Biochemist: The target is a DUF6876 domain-containing protein from Flavobacteriales, possibly just one domain of it: MKNYMQSANDYYRHFIQPRDFIEFQSGFFLSEGIFRISGETQCQWLLQIICFQQKESGVQLVEFWKLKRKEGLEYQLQCKDSSGTVLFENTFISPDFLFNEITIWKIGSYLILPAEYNEFVKLIKNDTANHTFKSMDDIKTKLN

The starting design is a 64-residue minibinder: EKFDDYKVEGYLLKKDGKEIWYFIHVSNPEFKEFKKEVLKKAKKEKYELEIYLLTSKGIYKLLH

Predicted complex (target, then binder):
């Protein structure tokens, strides 16, 4: 019987600075924390599902994704918007993930950890030149 | 820093409007047994089966 850690967010809570964004699947960007988690916990399939679902919906600027183990290898994945409306929900089975749960925030085309949020907002608000953060007004409004 | 290459197989089992996804890295030591059990379940319970390969370069549906 395998022992699983409770929360990936708690284990990786030291990732506060969302620096060195890494392009993933053309057009999406991972924070350093997301990149590290995906490689160390083998949850790249989760990131691909999140990015694939964006091509289908295409309109939400802020999304809250949560993967939670239900039993054994079975997980529930849920996406909510800022008002708490469930935008996506499905069941996934995988033996690769080491934690009982992980929460990932999607802000525009950027995937970040909740712990990186405050510094991410600072980067967006202080973008003074040649940054690639599009729809900044919408993002700032959603994050306040 | 560059995202490392990875290969994940995904199995989509469809029946009566319901979908179940299974995912496993091909490097997982249990890959062969996991795949065997998923394919056995799909056949025994008469699920329609689709197989996908997920890589750092994209998602590809495999012919089955």
């Amino acid at each position: 019987m395998k022992n699983y850690m409770q929360s990936a967010n708690d284990y990786y809570r030291h990732f506060i600075q969302p620096r060195d964004f890494i392009e993933f699947q053309s057009g999406f960007f991972l924070s350093e924390g997301i990149f590290r988690i995906s490689g160390e916990t083998q949850c790249q399939w989760l990131l691909q599902i999140i990015c694939f679902q964006q091509k289908e919906s295409g309109v939400q600027l802020v999304e809250f994704w949560k993967l939670k183990r239900k039993e054994g290898l079975e997980y529930q994945l849920q996406c909510k918007d800022s008002s708490g409306t469930v935008l996506f929900e499905n069941t996934f089975i995988s033996p690769d993930f080491l934690f009982n749960e992980i929460t990932i925030w999607k802000i525009g085309s950027y995937l970040i950890l909740p712990a990186e949020y405050n510094e991410f907002v600072k980067l967006i608000k202080n973008d003074t030149a040649n940054h690639t953060f599009k729809s900044m007004d919408d993002i700032k409004t959603k994050l306040n | 820093e560059k995202f490392d290459d990875y290969k994940v197989e995904g199995y989509l089992l469809k029946k009566d409007g319901k979908e179940i996804w299974y995912f496993i890295h091909v490097s997982n030591p249990e890959f062969k047994e996991f795949k065997k059990e998923v394919l056995k379940k799909a056949k025994k319970e008469k699920y329609e089966l689709e197989i996908y390969l997920l890589t750092s370069k994209g998602i590809y549906k495999l012919l089955h």

How does it sit?

Structural biologist: Every structure and outcome here is a prediction, with no binding measurements behind it. The binder's second strand pairs backbone to backbone with target Ile93 and continues past Pro95 and Asp96. Its opening loop and its third and fourth strands meet a neighboring target surface that includes Phe24, Trp45 and Gln48. Each variant is compared with the parent, the best design so far.

Biochemist: On the second strand, binder Trp21 lies against target Phe92 and pairs with Ile93, which binder Tyr22 also touches. What about asparagine in place of Trp21 and glutamate in place of Tyr22?

Structural biologist: The pair is predicted to impair binding severely, and no reliable binding mode emerges. Polar side chains probably suit this hydrophobic patch poorly, though neither substitution can be singled out.

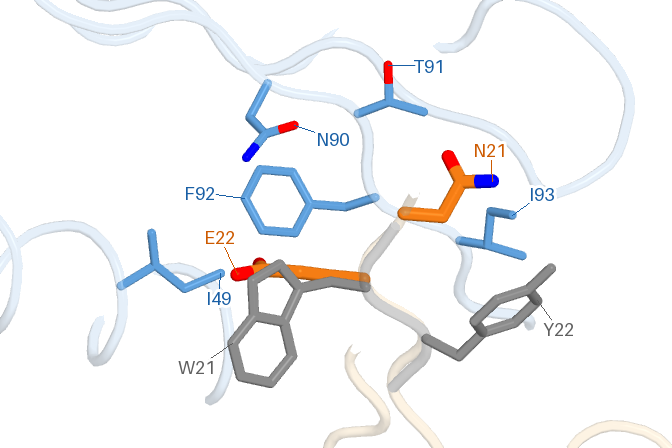
Asparagine in place of Trp21 and glutamate in place of Tyr22, overlaid on the parent's pose near target Phe92 and Ile93, with old side chains gray, new ones orange and target residues blue. The close-ups each come from a single predicted structure, whose polar contacts are dashed; the discussion ignores those that don't recur across predictions.

Biochemist: Binder loop residue Tyr6 touches target Phe24 and Gln44 and hydrogen-bonds to Gln48, while Phe34, on the binder's helix, meets target Pro95. How about phenylalanine in place of Tyr6 and leucine in place of Phe34?

Structural biologist: This variant underperforms in silico. Both residues keep their neighbors, but position 6 loses its hydrogen bond, and binder Phe23 loses its backbone bond to target Ser94. The comparison cannot separate the two substitutions.

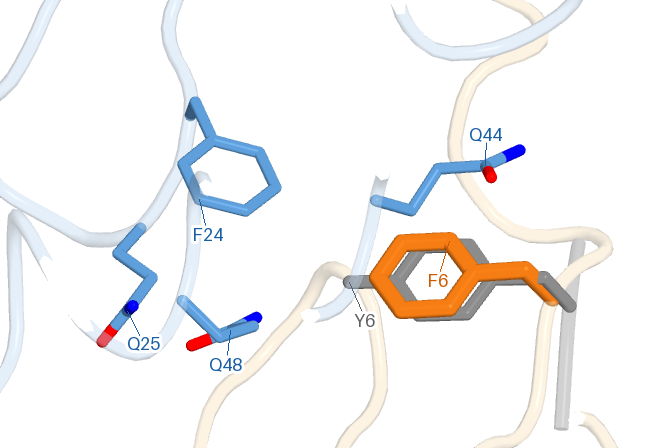
Phenylalanine in place of Tyr6, beside target Phe24, Gln44 and Gln48.

Biochemist: On the second strand, Phe23 contacts target Trp45, Ile49 and Phe92, and binder His25 hydrogen-bonds to target Gln44 and Asp96. What of asparagine in place of Phe23 and isoleucine in place of His25?

Structural biologist: They are expected to hurt badly. The binder cannot be placed with confidence, perhaps because a hydrophobic site receives a polar group and a polar site a hydrophobic one.

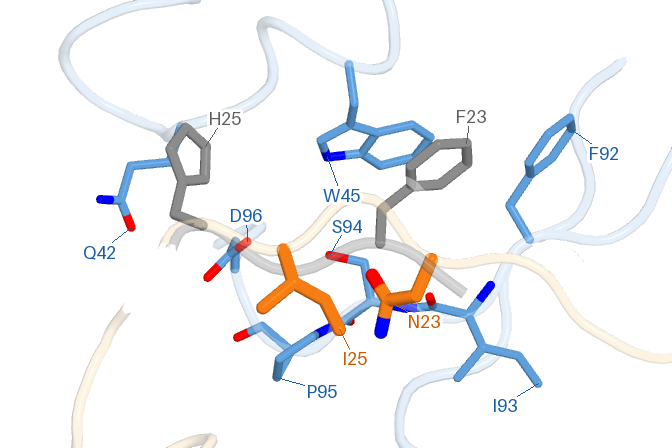
Asparagine in place of Phe23 and isoleucine in place of His25, overlaid on the parent's pose near target Trp45, Phe92 and Asp96.

Biochemist: His25 also rests against target Gln42. And lysine in place of His25 alone?

Structural biologist: That is predicted to impair binding, and the pose becomes uncertain. A long, flexible cation may fit poorly here, despite the nearby target Asp96.

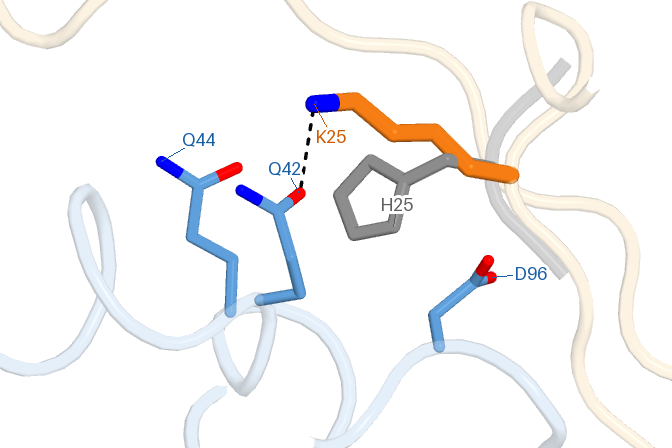
Lysine in place of His25, with target Gln42, Gln44 and Asp96.

Biochemist: Binder loop residue Asn28 hydrogen-bonds to target Asp96. What does leucine in place of Asn28 do?

Structural biologist: It underperforms in silico by a wide margin, with no dependable docking. Leucine is similar in size but its side chain cannot hydrogen-bond, which suggests the carboxylate needs a polar partner.

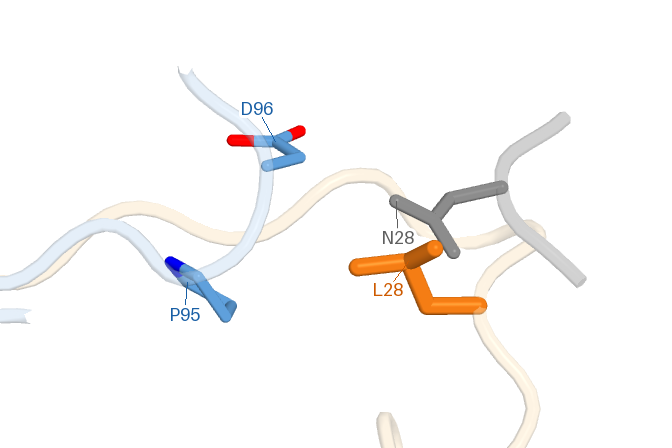
Leucine in place of Asn28, near target Pro95 and Asp96.

Biochemist: And threonine in place of Asn28, at that same contact?

Structural biologist: Predicted binding is about the same. Threonine keeps the hydrogen bond to target Asp96, so a hydroxyl apparently serves as well as an amide. The parent retains asparagine.

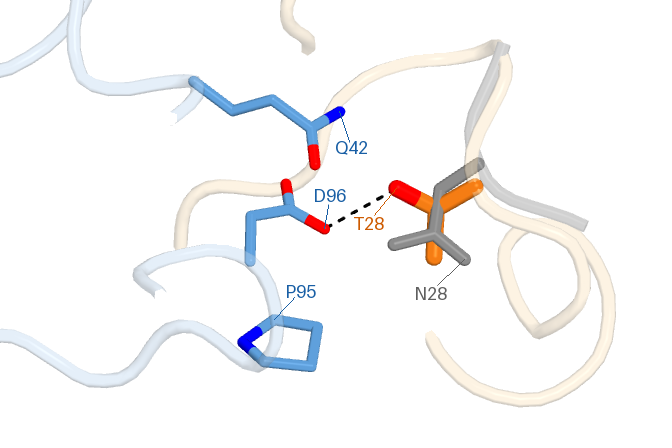
Threonine in place of Asn28, near target Gln42, Pro95 and Asp96.

Biochemist: Phe3, in the binder's opening loop, nestles among target Phe24, Leu30, Phe35 and Gln44. What happens with glycine in place of Phe3?

Structural biologist: Little changes in silico. Glycine makes no lasting contact, but binder Asp4 now meets target Phe35, so the loop may rearrange to compensate.

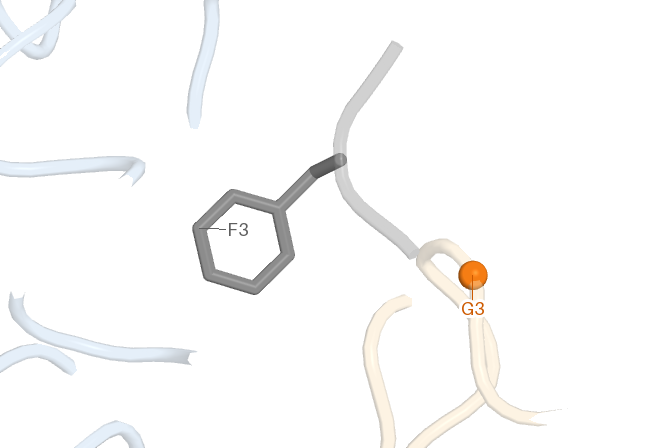
Glycine in place of Phe3, with the parent binder overlaid on the variant's pose.

Biochemist: Binder Tyr6 bonds to target Gln48, and Gly58, on the binder's fourth strand, grazes target Gln25 and Gln48. How about glutamine in place of Tyr6 and proline in place of Gly58?

Structural biologist: The variant roughly matches its parent in silico. Glutamine only brushes target Ser38, Gly39 and Gln44, and proline skims target Lys55. New contacts, including binder Ser56 against target Phe24, may offset the missing ring.

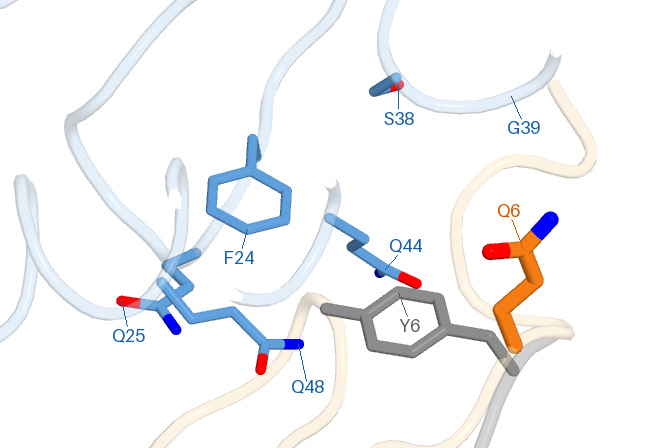
Glutamine in place of Tyr6, with target Phe24, Ser38, Gln44 and Gln48.

Biochemist: Binder Glu1 touches target Phe35, and binder Phe23 sits among target Trp45, Ile49 and Phe92. What about glutamine in place of Glu1 and valine in place of Phe23?

Structural biologist: Together they are predicted to improve binding, and this variant becomes the parent. Glutamine hardly reaches the target. Valine contacts target Trp45 and Ser94 and preserves the strand pairing. Binder Trp21 adds a backbone bond to target Thr91, and binder Glu19 bonds to target Asn90. A compact, strand-favoring valine may let the pairing extend, although its contribution is not isolated.

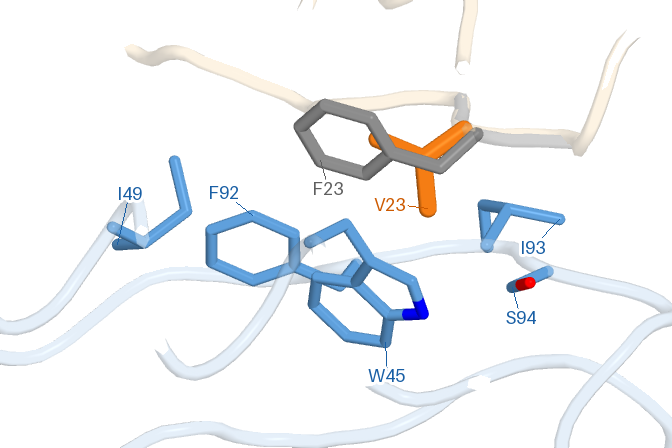
Valine in place of Phe23, beside target Trp45, Ile93 and Ser94.

Biochemist: With binder Val23 against target Trp45 and Ser94, and binder Gly58 still at the fringe, what of threonine in place of Val23 and alanine in place of Gly58?

Structural biologist: No real change is expected. Threonine touches target Trp45, Ile49 and Phe92 and adds a hydrogen bond to Ser94, while alanine just grazes target Gln25. The new bond may merely repay the cost of burying a hydroxyl.

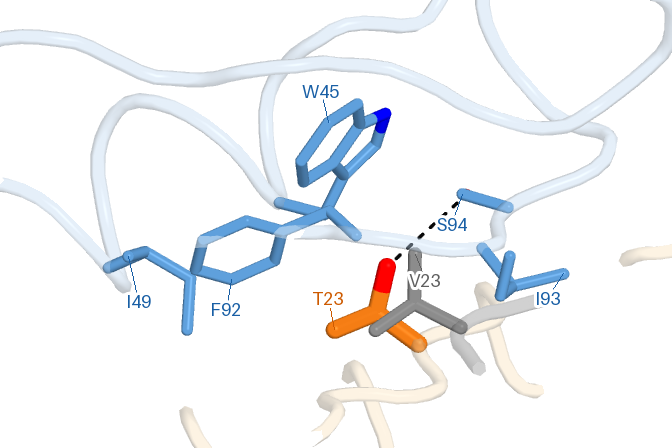
Threonine in place of Val23, beside target Trp45, Phe92 and Ser94.

Biochemist: Binder Tyr6 now contacts target Gln44 and Gln48, and binder Ile24 rests on target Pro95. How do glutamate in place of Tyr6 and leucine in place of Ile24 fare?

Structural biologist: They are expected to hurt. Leucine still meets target Pro95, and glutamate touches target Gln44 but holds Gln48 only through a backbone bond. Binder Leu54 also leaves target Trp45, so looser packing may be responsible.

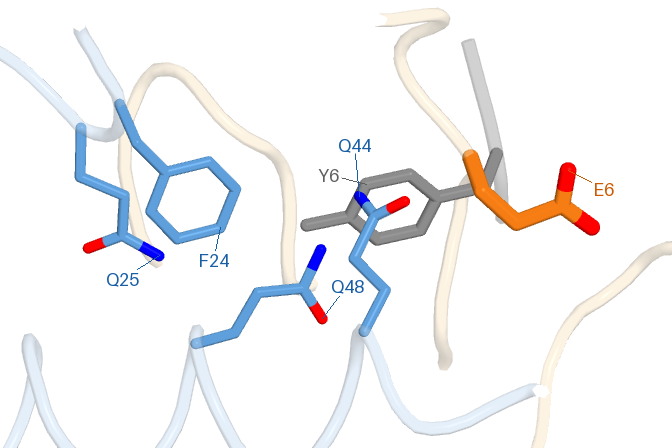
Glutamate in place of Tyr6, near target Gln44 and Gln48.

Biochemist: Take the binder's tyrosines facing target Gln48 and Ile93. What about leucine in place of Tyr6 and valine in place of Tyr22?

Structural biologist: This variant underperforms heavily in silico. Valine stays on target Ile93, but leucine keeps only target Gln44. Hydrogen bonds from binder Val23 to target Ser94 and binder His25 to target Gln44 disappear. Removing both rings may unsettle the fit.

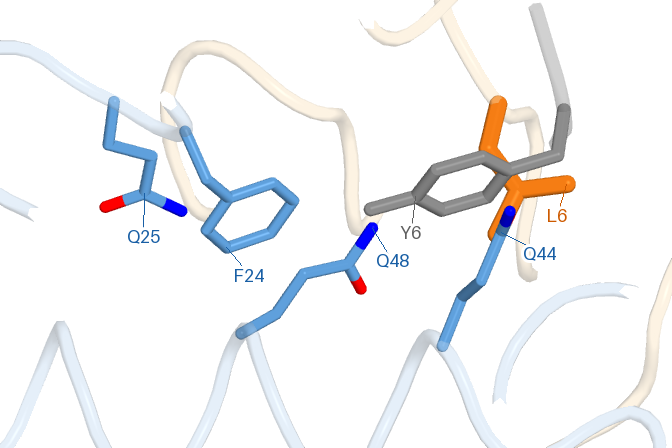
Leucine in place of Tyr6, near target Phe24, Gln44 and Gln48.

Biochemist: And just leucine in place of Tyr22, against target Ile93?

Structural biologist: It is predicted to impair binding. The contact survives, and binder Phe31 reaches target Pro95 and Asp96, but binder Val23 loses its backbone bond to target Ser94. Tyrosine's broad ring may seat the strand better.

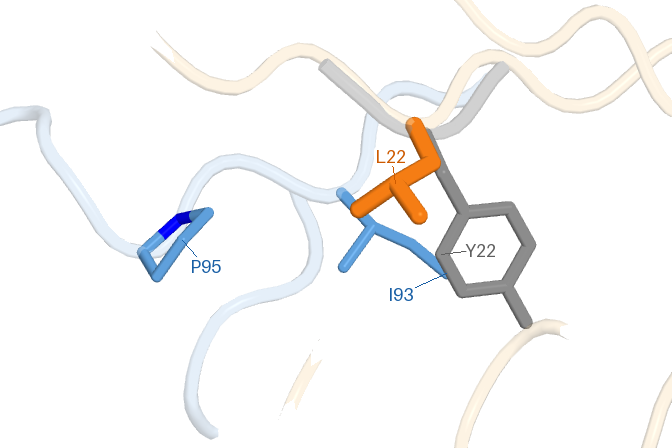
Leucine in place of Tyr22, with target Ile93 and Pro95.

Biochemist: Binder His25 bonds to target Gln44 and Asp96, and binder Phe34 covers target Pro95. What of arginine in place of His25 and asparagine in place of Phe34?

Structural biologist: The combination is expected to hurt. Arginine hydrogen-bonds to target Gln42 and Gln44, but asparagine scarcely reaches target Pro95, and binder Ile24 loses that contact. Uncovering the proline is a plausible cost, though arginine may contribute.

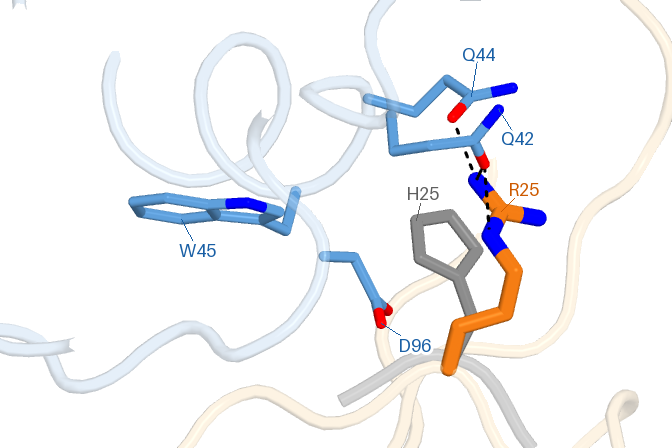
Arginine in place of His25, with target Gln42, Gln44 and Asp96.

Biochemist: What about phenylalanine in place of Tyr6 by itself, where tyrosine touches target Gln44 and bonds to Gln48?

Structural biologist: It outperforms the parent in silico and is carried forward. The hydrogen bond goes, but the ring contacts target Phe24 as well as both glutamines. Binder Phe3 gains target Leu47, and binder Trp21 gains target Ile49. Better hydrophobic packing probably outweighs the bond. The earlier setback with this substitution may therefore reflect leucine at binder position 34, or the different parent.

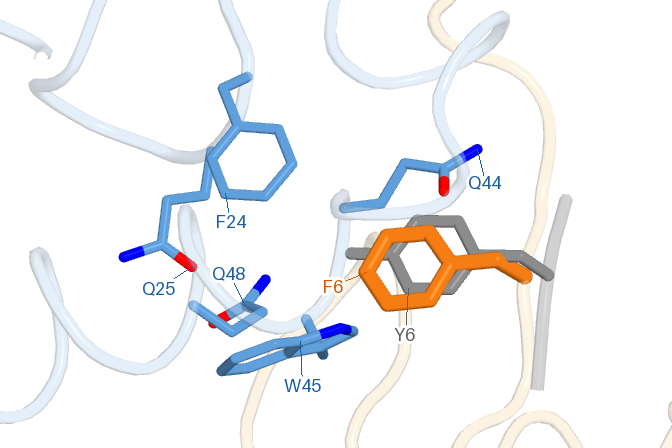
Phenylalanine in place of Tyr6, among target Phe24, Gln44 and Gln48.

Biochemist: Binder Gln1 brushes target Ile22, binder His25 bonds to target Gln44 and Asp96, and Ile59, on the binder's fourth strand, meets target Gln48 and Phe52. How about glutamate in place of Gln1, aspartate in place of His25 and methionine in place of Ile59?

Structural biologist: The trio is expected to help, and it becomes the parent. The restored glutamate has no stable contact, and aspartate keeps only a backbone bond to target Asp96. Methionine adds target Ile49, while binder Trp21 loses it and binder Phe6 loses target Gln48. Flexible methionine may fit the target helix better, but the credit cannot be divided.

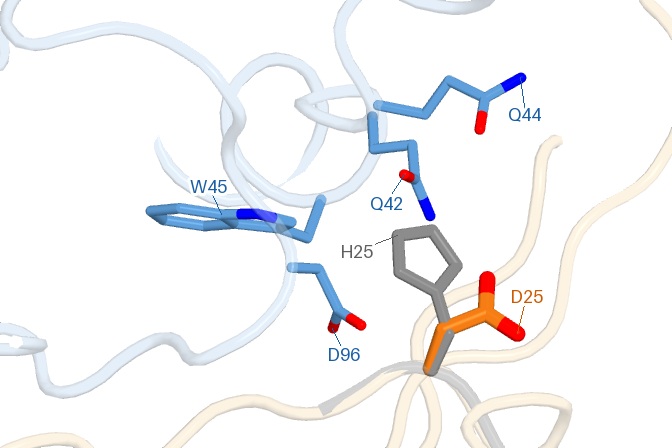
Aspartate in place of His25, with target Gln42, Gln44 and Asp96.

Biochemist: Leu54, on the binder's third strand, lies against target Trp45, Gln48 and Ile49. What does phenylalanine in place of Leu54 do?

Structural biologist: Predicted binding stays about level. The ring touches the same residues, so its extra bulk seems to add nothing, and leucine remains.

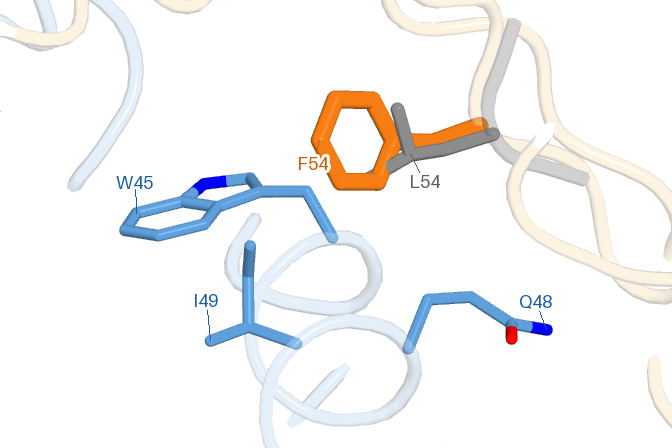
Phenylalanine in place of Leu54, against target Trp45, Gln48 and Ile49.

Biochemist: Binder Thr55 makes a backbone bond to target Gln48, binder Gly58 lies lightly beside it, and binder Met59 spans target Gln48, Ile49 and Phe52. What of serine in place of Thr55, histidine in place of Gly58 and glutamate in place of Met59?

Structural biologist: They are predicted to impair binding greatly. Serine's backbone bond goes to target Gln25, histidine finds no steady partner, and glutamate shifts to target Lys55. Binder Leu54 loses target Trp45, though other residues pick up target Gln48 and Phe52. A charge probably suits methionine's hydrophobic site poorly, but all three substitutions could matter.

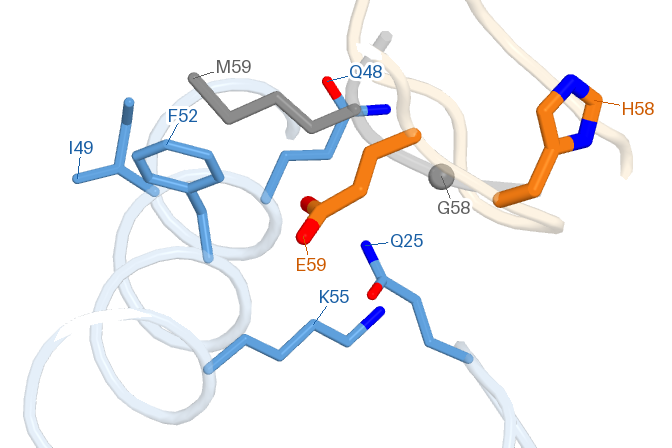
Glutamate in place of Met59 and histidine in place of Gly58, near target Gln48, Phe52 and Lys55.

Biochemist: Which design comes out best overall?

Structural biologist: The one carrying Phe6, Val23, Asp25 and Met59, which far outperforms the start in silico and has a confidently predicted interface: EKFDDFKVEGYLLKKDGKEIWYVIDVSNPEFKEFKKEVLKKAKKEKYELEIYLLTSKGMYKLLH

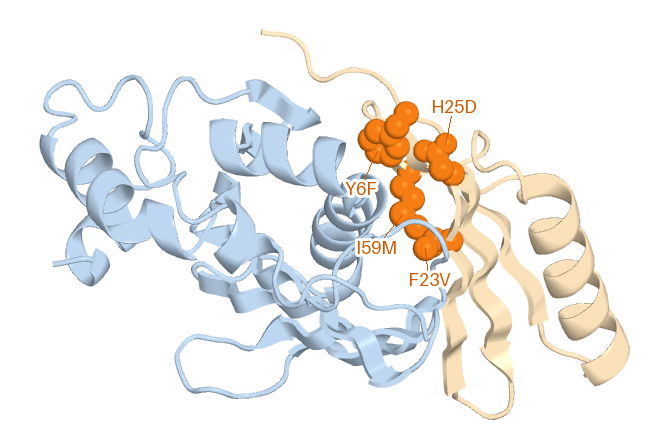
The whole final complex, with the target pale blue, the binder pale orange and side chains that differ from the start as orange spheres.

Biochemist: So what does this target want from a binder?

Structural biologist: The predictions favor a strand paired with target Thr91 and Ile93, with aromatics at binder positions 21 and 22 and a compact, branched valine or threonine at 23. They favor hydrophobic cover for target Pro95 from binder Ile24 and Phe34, and a hydrogen-bonding side chain at binder position 28 for target Asp96. Binder position 25 accommodates histidine or aspartate.

Along the target helix bearing Trp45, Ile49 and Phe52, the favored binder has leucine or phenylalanine at 54 and methionine at 59. Phenylalanine at 6 reaches target Phe24, whereas binder Phe3 appears dispensable despite its many neighbors.

The predictions argue against leucine at binder positions 22 or 28 and lysine at 25. They also discourage asparagine at 21, 23 or 34 and glutamate at 22 or 59, though that evidence comes only from combined substitutions.